# Nanobody edits at a helical face of an AIG2-like protein

The nanobody covered a largely helical, charged surface and adjoining loops on a gamma-glutamylcyclotransferase AIG2-like domain-containing protein from Enhygromyxa salina. All structures and outcomes here were computed, and none was measured experimentally.

Target sequence, possibly a single domain: MPTYFAYGSNMSRVRLEHRVGVVQSLGRARLSEHRHRFSKLGNDGSGKGNIEPHADASVWGVAYELDDDQFARLTEFESGYRHTVLVVELAASGMSVSASSFVALNIVEALEPRADYIEHYRIGMAEHEIPIDYRRQLLGTLAHLLG

Starting nanobody: DVQLVESGGGLVQAGGSLRLSCAASGFTFSDYDMYWGRQAPGKGREWVSGISSSGSKTAYASSVKGRFTISRDNAKNTLYLQMNNLKPEDTALYYCVKLSVPADELTDSDRVELYWGQGTQVTVSS

Numbering is sequential along each chain. Edited residues belong to the binder, and their contact partners to the target. Each mutant was built on and compared with the incumbent, the best design so far.

## CDR3 and neighboring loops at the target helices

Leu99Ile/Ser109His/Arg111Pro altered three CDR3 residues. Leu99 had rested against target Glu17 and His18, Ser109 had a backbone hydrogen bond with Arg15, and Arg111 grazed Asp116. Predicted affinity fell sharply. No reliable pose emerged, though proline may have distorted the loop.

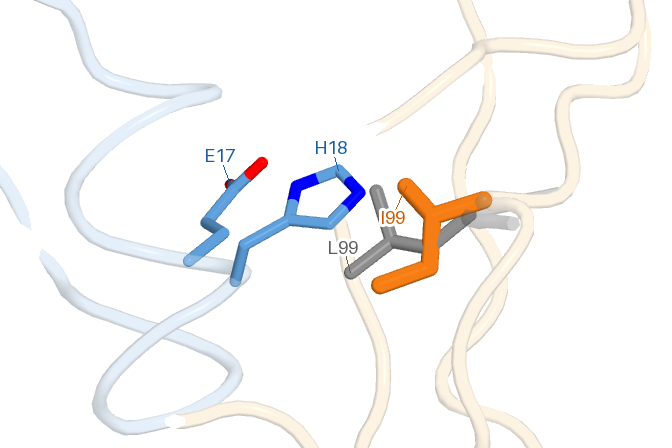
Leu99Ile overlaid on the incumbent's pose near Glu17 and His18, with the old side chain gray, the new one orange and target residues blue. Dashes in these pictures mark polar contacts in a single prediction; the text goes by what most predictions agree on, which may be fewer bonds.

Gly50Leu/Ser100Gln/Asp110Met replaced a CDR2 glycine near target Val22, a serine hydrogen-bonded to His18, and an aspartate salt-bridged to Arg15 and Lys48. The calculation strongly disfavored it. The pose was uncertain, but methionine cannot form those salt bridges, a plausible cost.

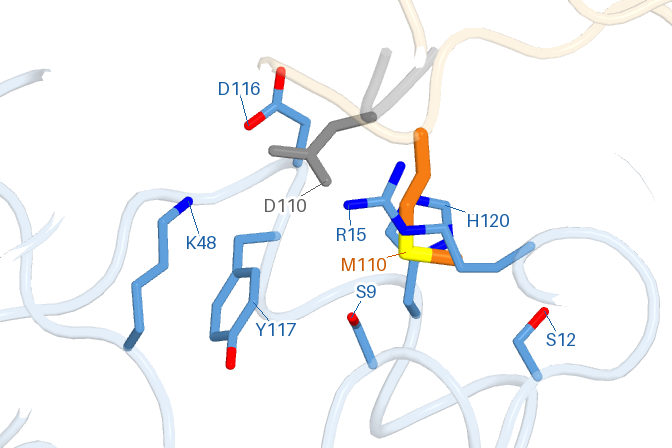
Asp110Met overlaid on the incumbent's pose near Arg15, Lys48 and His120.

Leu99Val/Ser100Arg/Ser109Gly changed both residues 99 and 100 beside target His18, along with the serine bonded to Arg15. It scored below the incumbent and lacked a dependable pose. Valine may have offered too little surface, or glycine too much flexibility.

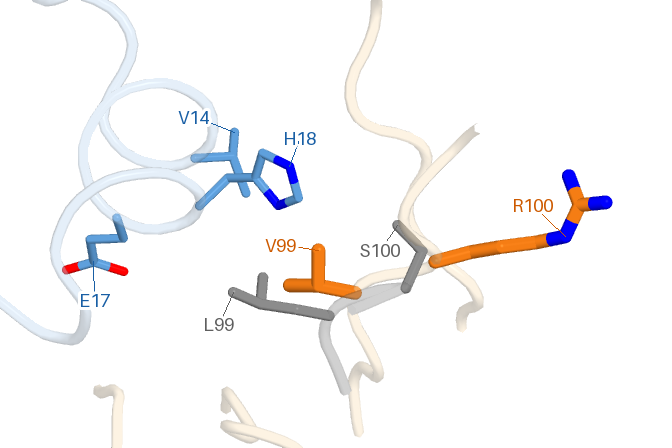
Leu99Val/Ser100Arg beside Val14, Glu17 and His18.

Gly50Leu/Ser109Tyr enlarged the small residues adjoining target Val22 and Arg15. Predicted affinity decreased steeply. With the binder's placement unresolved, crowding at either site was only a possibility.

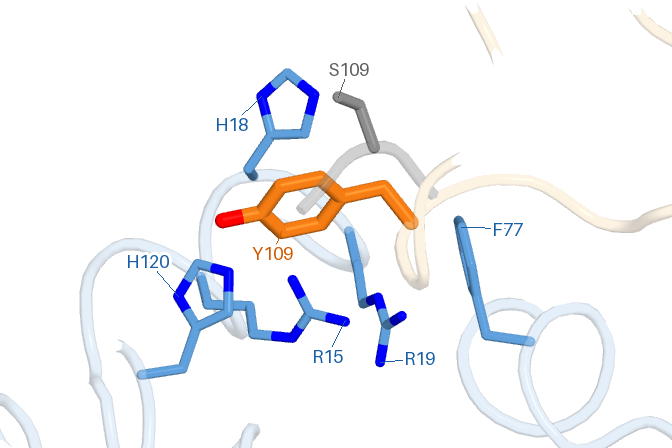
Ser109Tyr near Arg15, His18 and Arg19.

Tyr35Thr/Ala103Glu/Ser109Asp replaced a CDR1 ring lying on target Glu17 and Val22, a CDR3 alanine skimming Arg73, and the serine at Arg15. The mutant underperformed badly in silico and gave no trustworthy pose. Threonine may have left a gap where the ring had been.

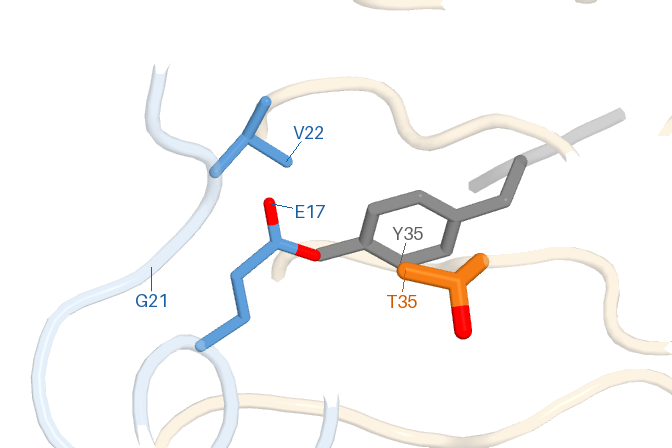
Tyr35Thr near Glu17 and Val22.

Leu106Arg/Val112Ile changed a CDR3 leucine contacting target His18, Arg19, Val20 and Arg73, and a valine contacting Val14, His18 and His120. The pair was expected to enhance affinity and became the incumbent. Arg106 hydrogen-bonded to the backbone of target Glu17, while Ile112 additionally reached Arg15. These gains apparently outweighed the like charge of nearby Arg73 and the loss of hydrogen bonds from binder Ser100 and Thr107 to His18.

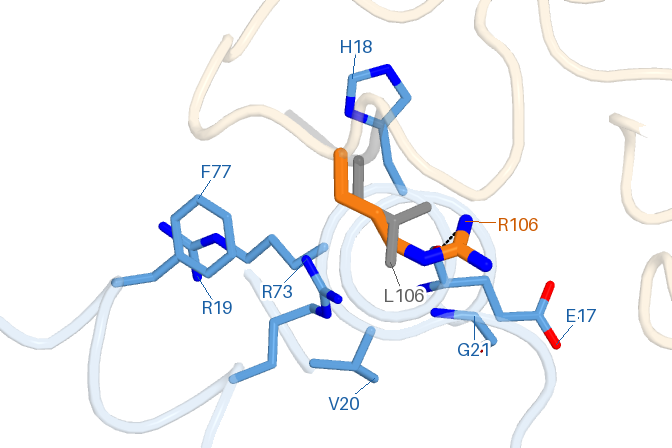
Leu106Arg among Glu17, Arg19 and Arg73.

## Around target Val14, Glu17 and Val22

Ile51Tyr/Leu99Tyr/Ser100Ala edited a CDR2 residue brushing target Val22, the leucine on His18, and a serine now without a stable partner. Predicted affinity increased, and all three edits were retained. Tyr99 covered target Val14, Glu17 and His18 and hydrogen-bonded to Glu17 and the Val14 backbone. Its broad ring was the likeliest contributor, since the other edited residues gained no contacts. Binder Lys57 lost its salt bridge to target Asp67.

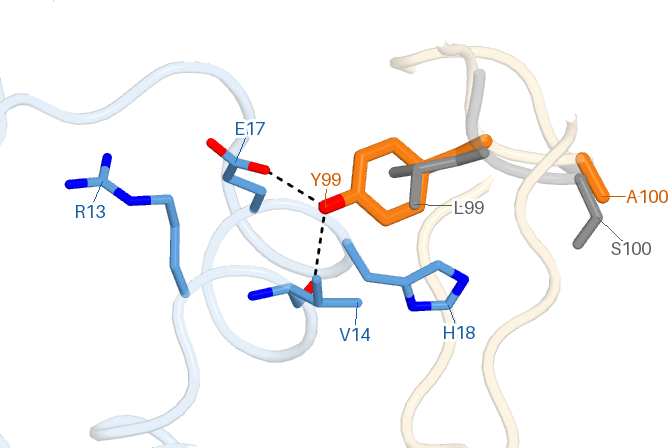
Leu99Tyr/Ser100Ala beside Val14, Glu17 and His18.

Gly50Glu/Arg106Gln/Asp108Phe replaced the glycine near target Val22, the arginine then bonded to the Arg19 backbone, and an aspartate salt-bridged to Arg19. It scored far below the incumbent. No credible pose was found, although removing the aspartate's charge from this basic patch may have contributed.

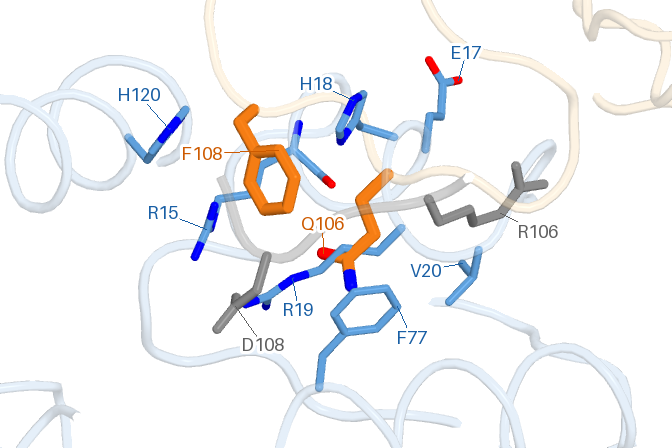
Arg106Gln/Asp108Phe overlaid on the incumbent's pose near Arg19 and Phe77.

Tyr35His/Tyr51Ile/Ser109Thr exchanged the ring on target Glu17 and Val22, reverted residue 51 at the edge of Val22, and added a methyl to the serine at Arg15. The calculation favored this mutant, making it the incumbent. His35 touched the target only lightly, and Thr109 preserved the backbone bond. Binder Lys57 regained target Asp67, and binder Tyr99 hydrogen-bonded to target Arg13, so the benefit may have been indirect.

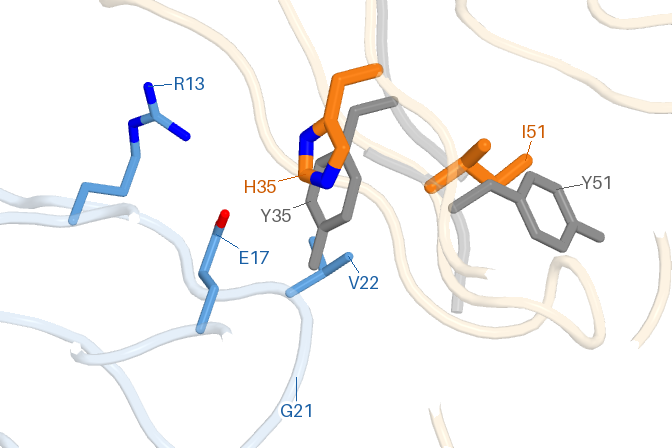
Tyr35His/Tyr51Ile near Arg13, Glu17 and Val22.

Gly50Pro/Lys57Phe/Thr109Arg altered the glycine by target Val22, the CDR2 lysine bonded to Asp67 and Gln70, and the threonine at Arg15. It was expected to reduce affinity greatly, and its pose remained undetermined. Phenylalanine cannot pair with an aspartate as lysine does, and the arginine may have been repelled by target Arg15.

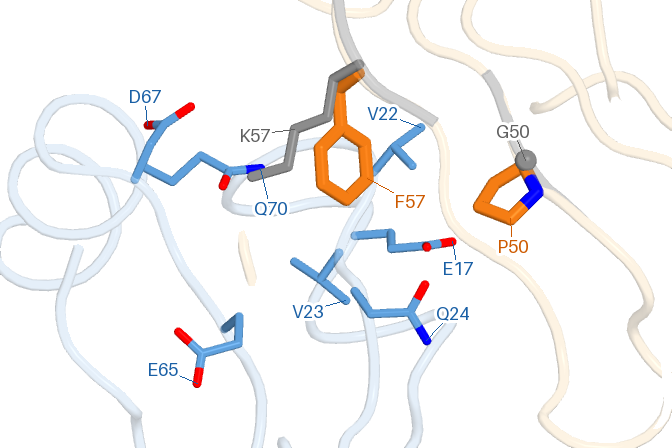
Gly50Pro/Lys57Phe overlaid on the incumbent's pose near Val22, Asp67 and Gln70.

Tyr99Leu/Ile112Val reverted two residues that both lay against target Val14 and His18, the tyrosine also bonding to Arg13 and Glu17. Predicted affinity dropped substantially. Leu99 merely grazed Val14, and Val112 no longer reached His120, suggesting that the smaller side chains covered this patch poorly.

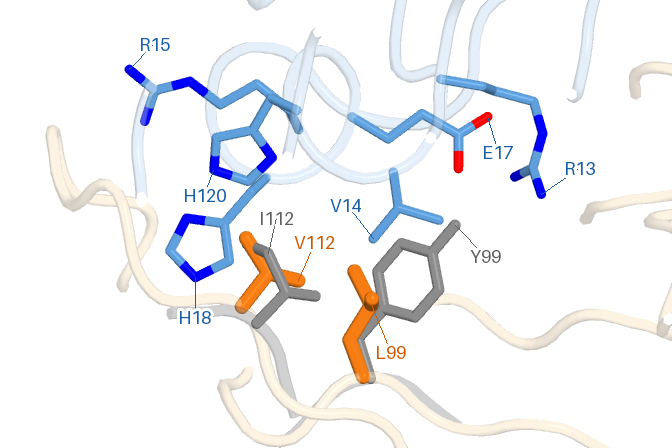
Tyr99Leu/Ile112Val around Val14, His18 and His120.

His35Trp/Tyr99Phe/Val101Asn changed a histidine skimming target Arg13, Glu17 and Val22, the hydrogen-bonding tyrosine, and a CDR3 valine just reaching His18. It outperformed the incumbent in silico and replaced it. Trp35 lay against target Arg13, Val14 and Glu17 and hydrogen-bonded to Glu17, while Asn101 settled on His18. Phe99 kept tyrosine's packing without its hydrogen bonds, suggesting that the ring mattered more than the hydroxyl.

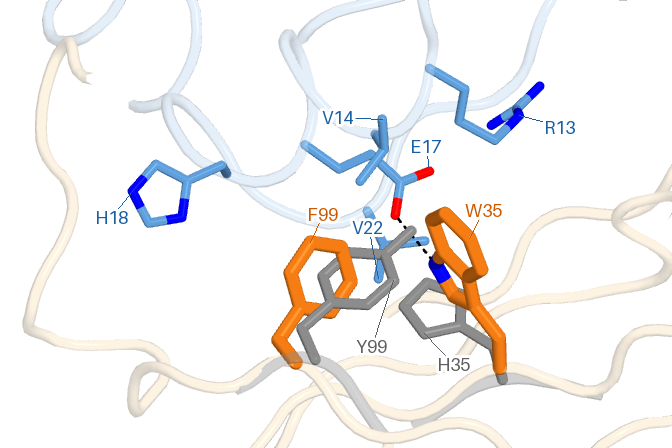
His35Trp/Tyr99Phe against Arg13, Val14, Glu17 and His18.

## CDR3 along target Arg15 and Arg19

Thr109Tyr/Arg111Lys/Ile112Val replaced a threonine now bonded through the backbone to target Arg19, an arginine salt-bridged to Asp116, and the isoleucine on Val14, Arg15 and His18. The mutant was heavily disfavored by the calculation. Tyr109 switched its bond to Arg15 and touched His18, Lys111 held no lasting contact, and Val112 lost Arg15. Shortening residues 111 and 112 probably loosened the loop's fit.

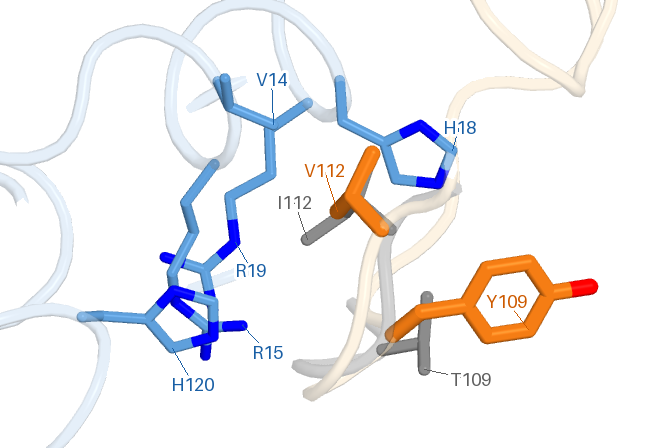
Thr109Tyr/Ile112Val near Arg15, His18 and Arg19.

Ser52Ala/Arg106Tyr/Thr109Ile edited a CDR2 serine brushing target Val22, the arginine bonded to the Glu17 backbone, and the threonine at Arg19. It scored well below the incumbent. Tyr106 kept the packing on target Arg19, Arg73 and Phe77 but lost the hydrogen bond, and Ile109 bonded to Arg15 instead of Arg19. Binder Asp108 also lost its backbone bond to Arg19, hinting at a less well anchored loop.

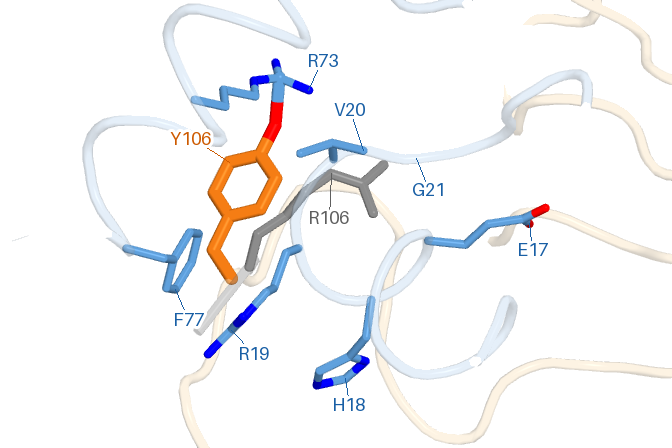
Arg106Tyr among Glu17, Arg19, Arg73 and Phe77.

Gly50Asp/Thr109Gln/Leu114Asp replaced the glycine near target Val22, the threonine at Arg19, and a CDR3 leucine on Val14. A large decrease in affinity was predicted. The binder shifted, neither new aspartate held a target contact, and Gln109 only grazed Phe77. Binder Trp35 lost target Arg13 and Glu17. Placing a charge against hydrophobic Val14 may have helped displace the interface.

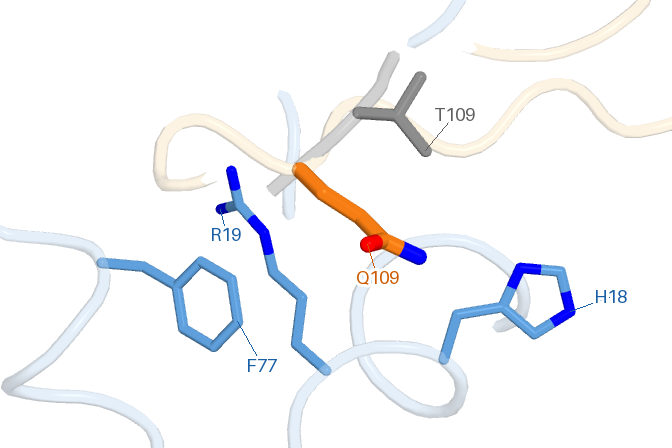
Thr109Gln near His18, Arg19 and Phe77.

## The complete interface

The best design was the His35Trp/Tyr99Phe/Val101Asn mutant, which scored far above the start and had a confidently predicted interface. Relative to the start, it carried Tyr35Trp/Leu99Phe/Ser100Ala/Val101Asn/Leu106Arg/Ser109Thr/Val112Ile.

Its sequence: DVQLVESGGGLVQAGGSLRLSCAASGFTFSDYDMWWGRQAPGKGREWVSGISSSGSKTAYASSVKGRFTISRDNAKNTLYLQMNNLKPEDTALYYCVKFANPADERTDTDRIELYWGQGTQVTVSS

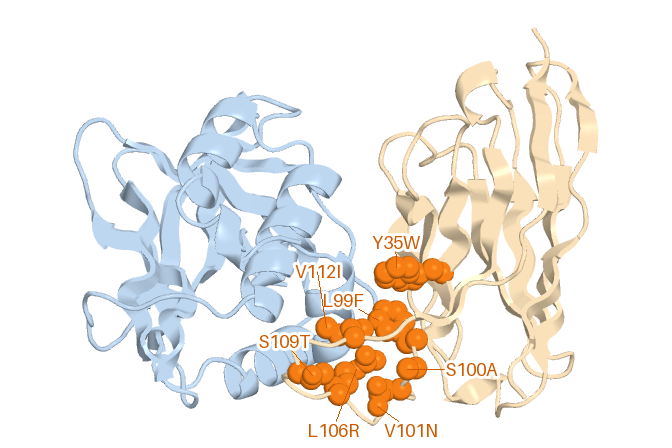
The final complex, with the target pale blue, the binder pale orange and side chains differing from the start as orange spheres.

Because edits always came in groups, individual preferences remain inferences. The predictions favored broad coverage of target Val14, Glu17 and His18, using aromatic rings at binder positions 35 and 99, isoleucine at 112 and leucine at 114. Around that patch they favored polar anchors on the binder: Arg106 to the target's Glu17 backbone, Asp108 beside Arg19, Asp110 to Arg15, Arg111 to Asp116, and Lys57 to Asp67.

Binder position 109 fared best with a small hydroxyl side chain, threonine or serine, and every mutant that replaced Gly50 was disfavored. The predictions argued against enlarging those two positions, shrinking residues 99 and 112, stripping the charged anchors, or placing an acid against target Val14.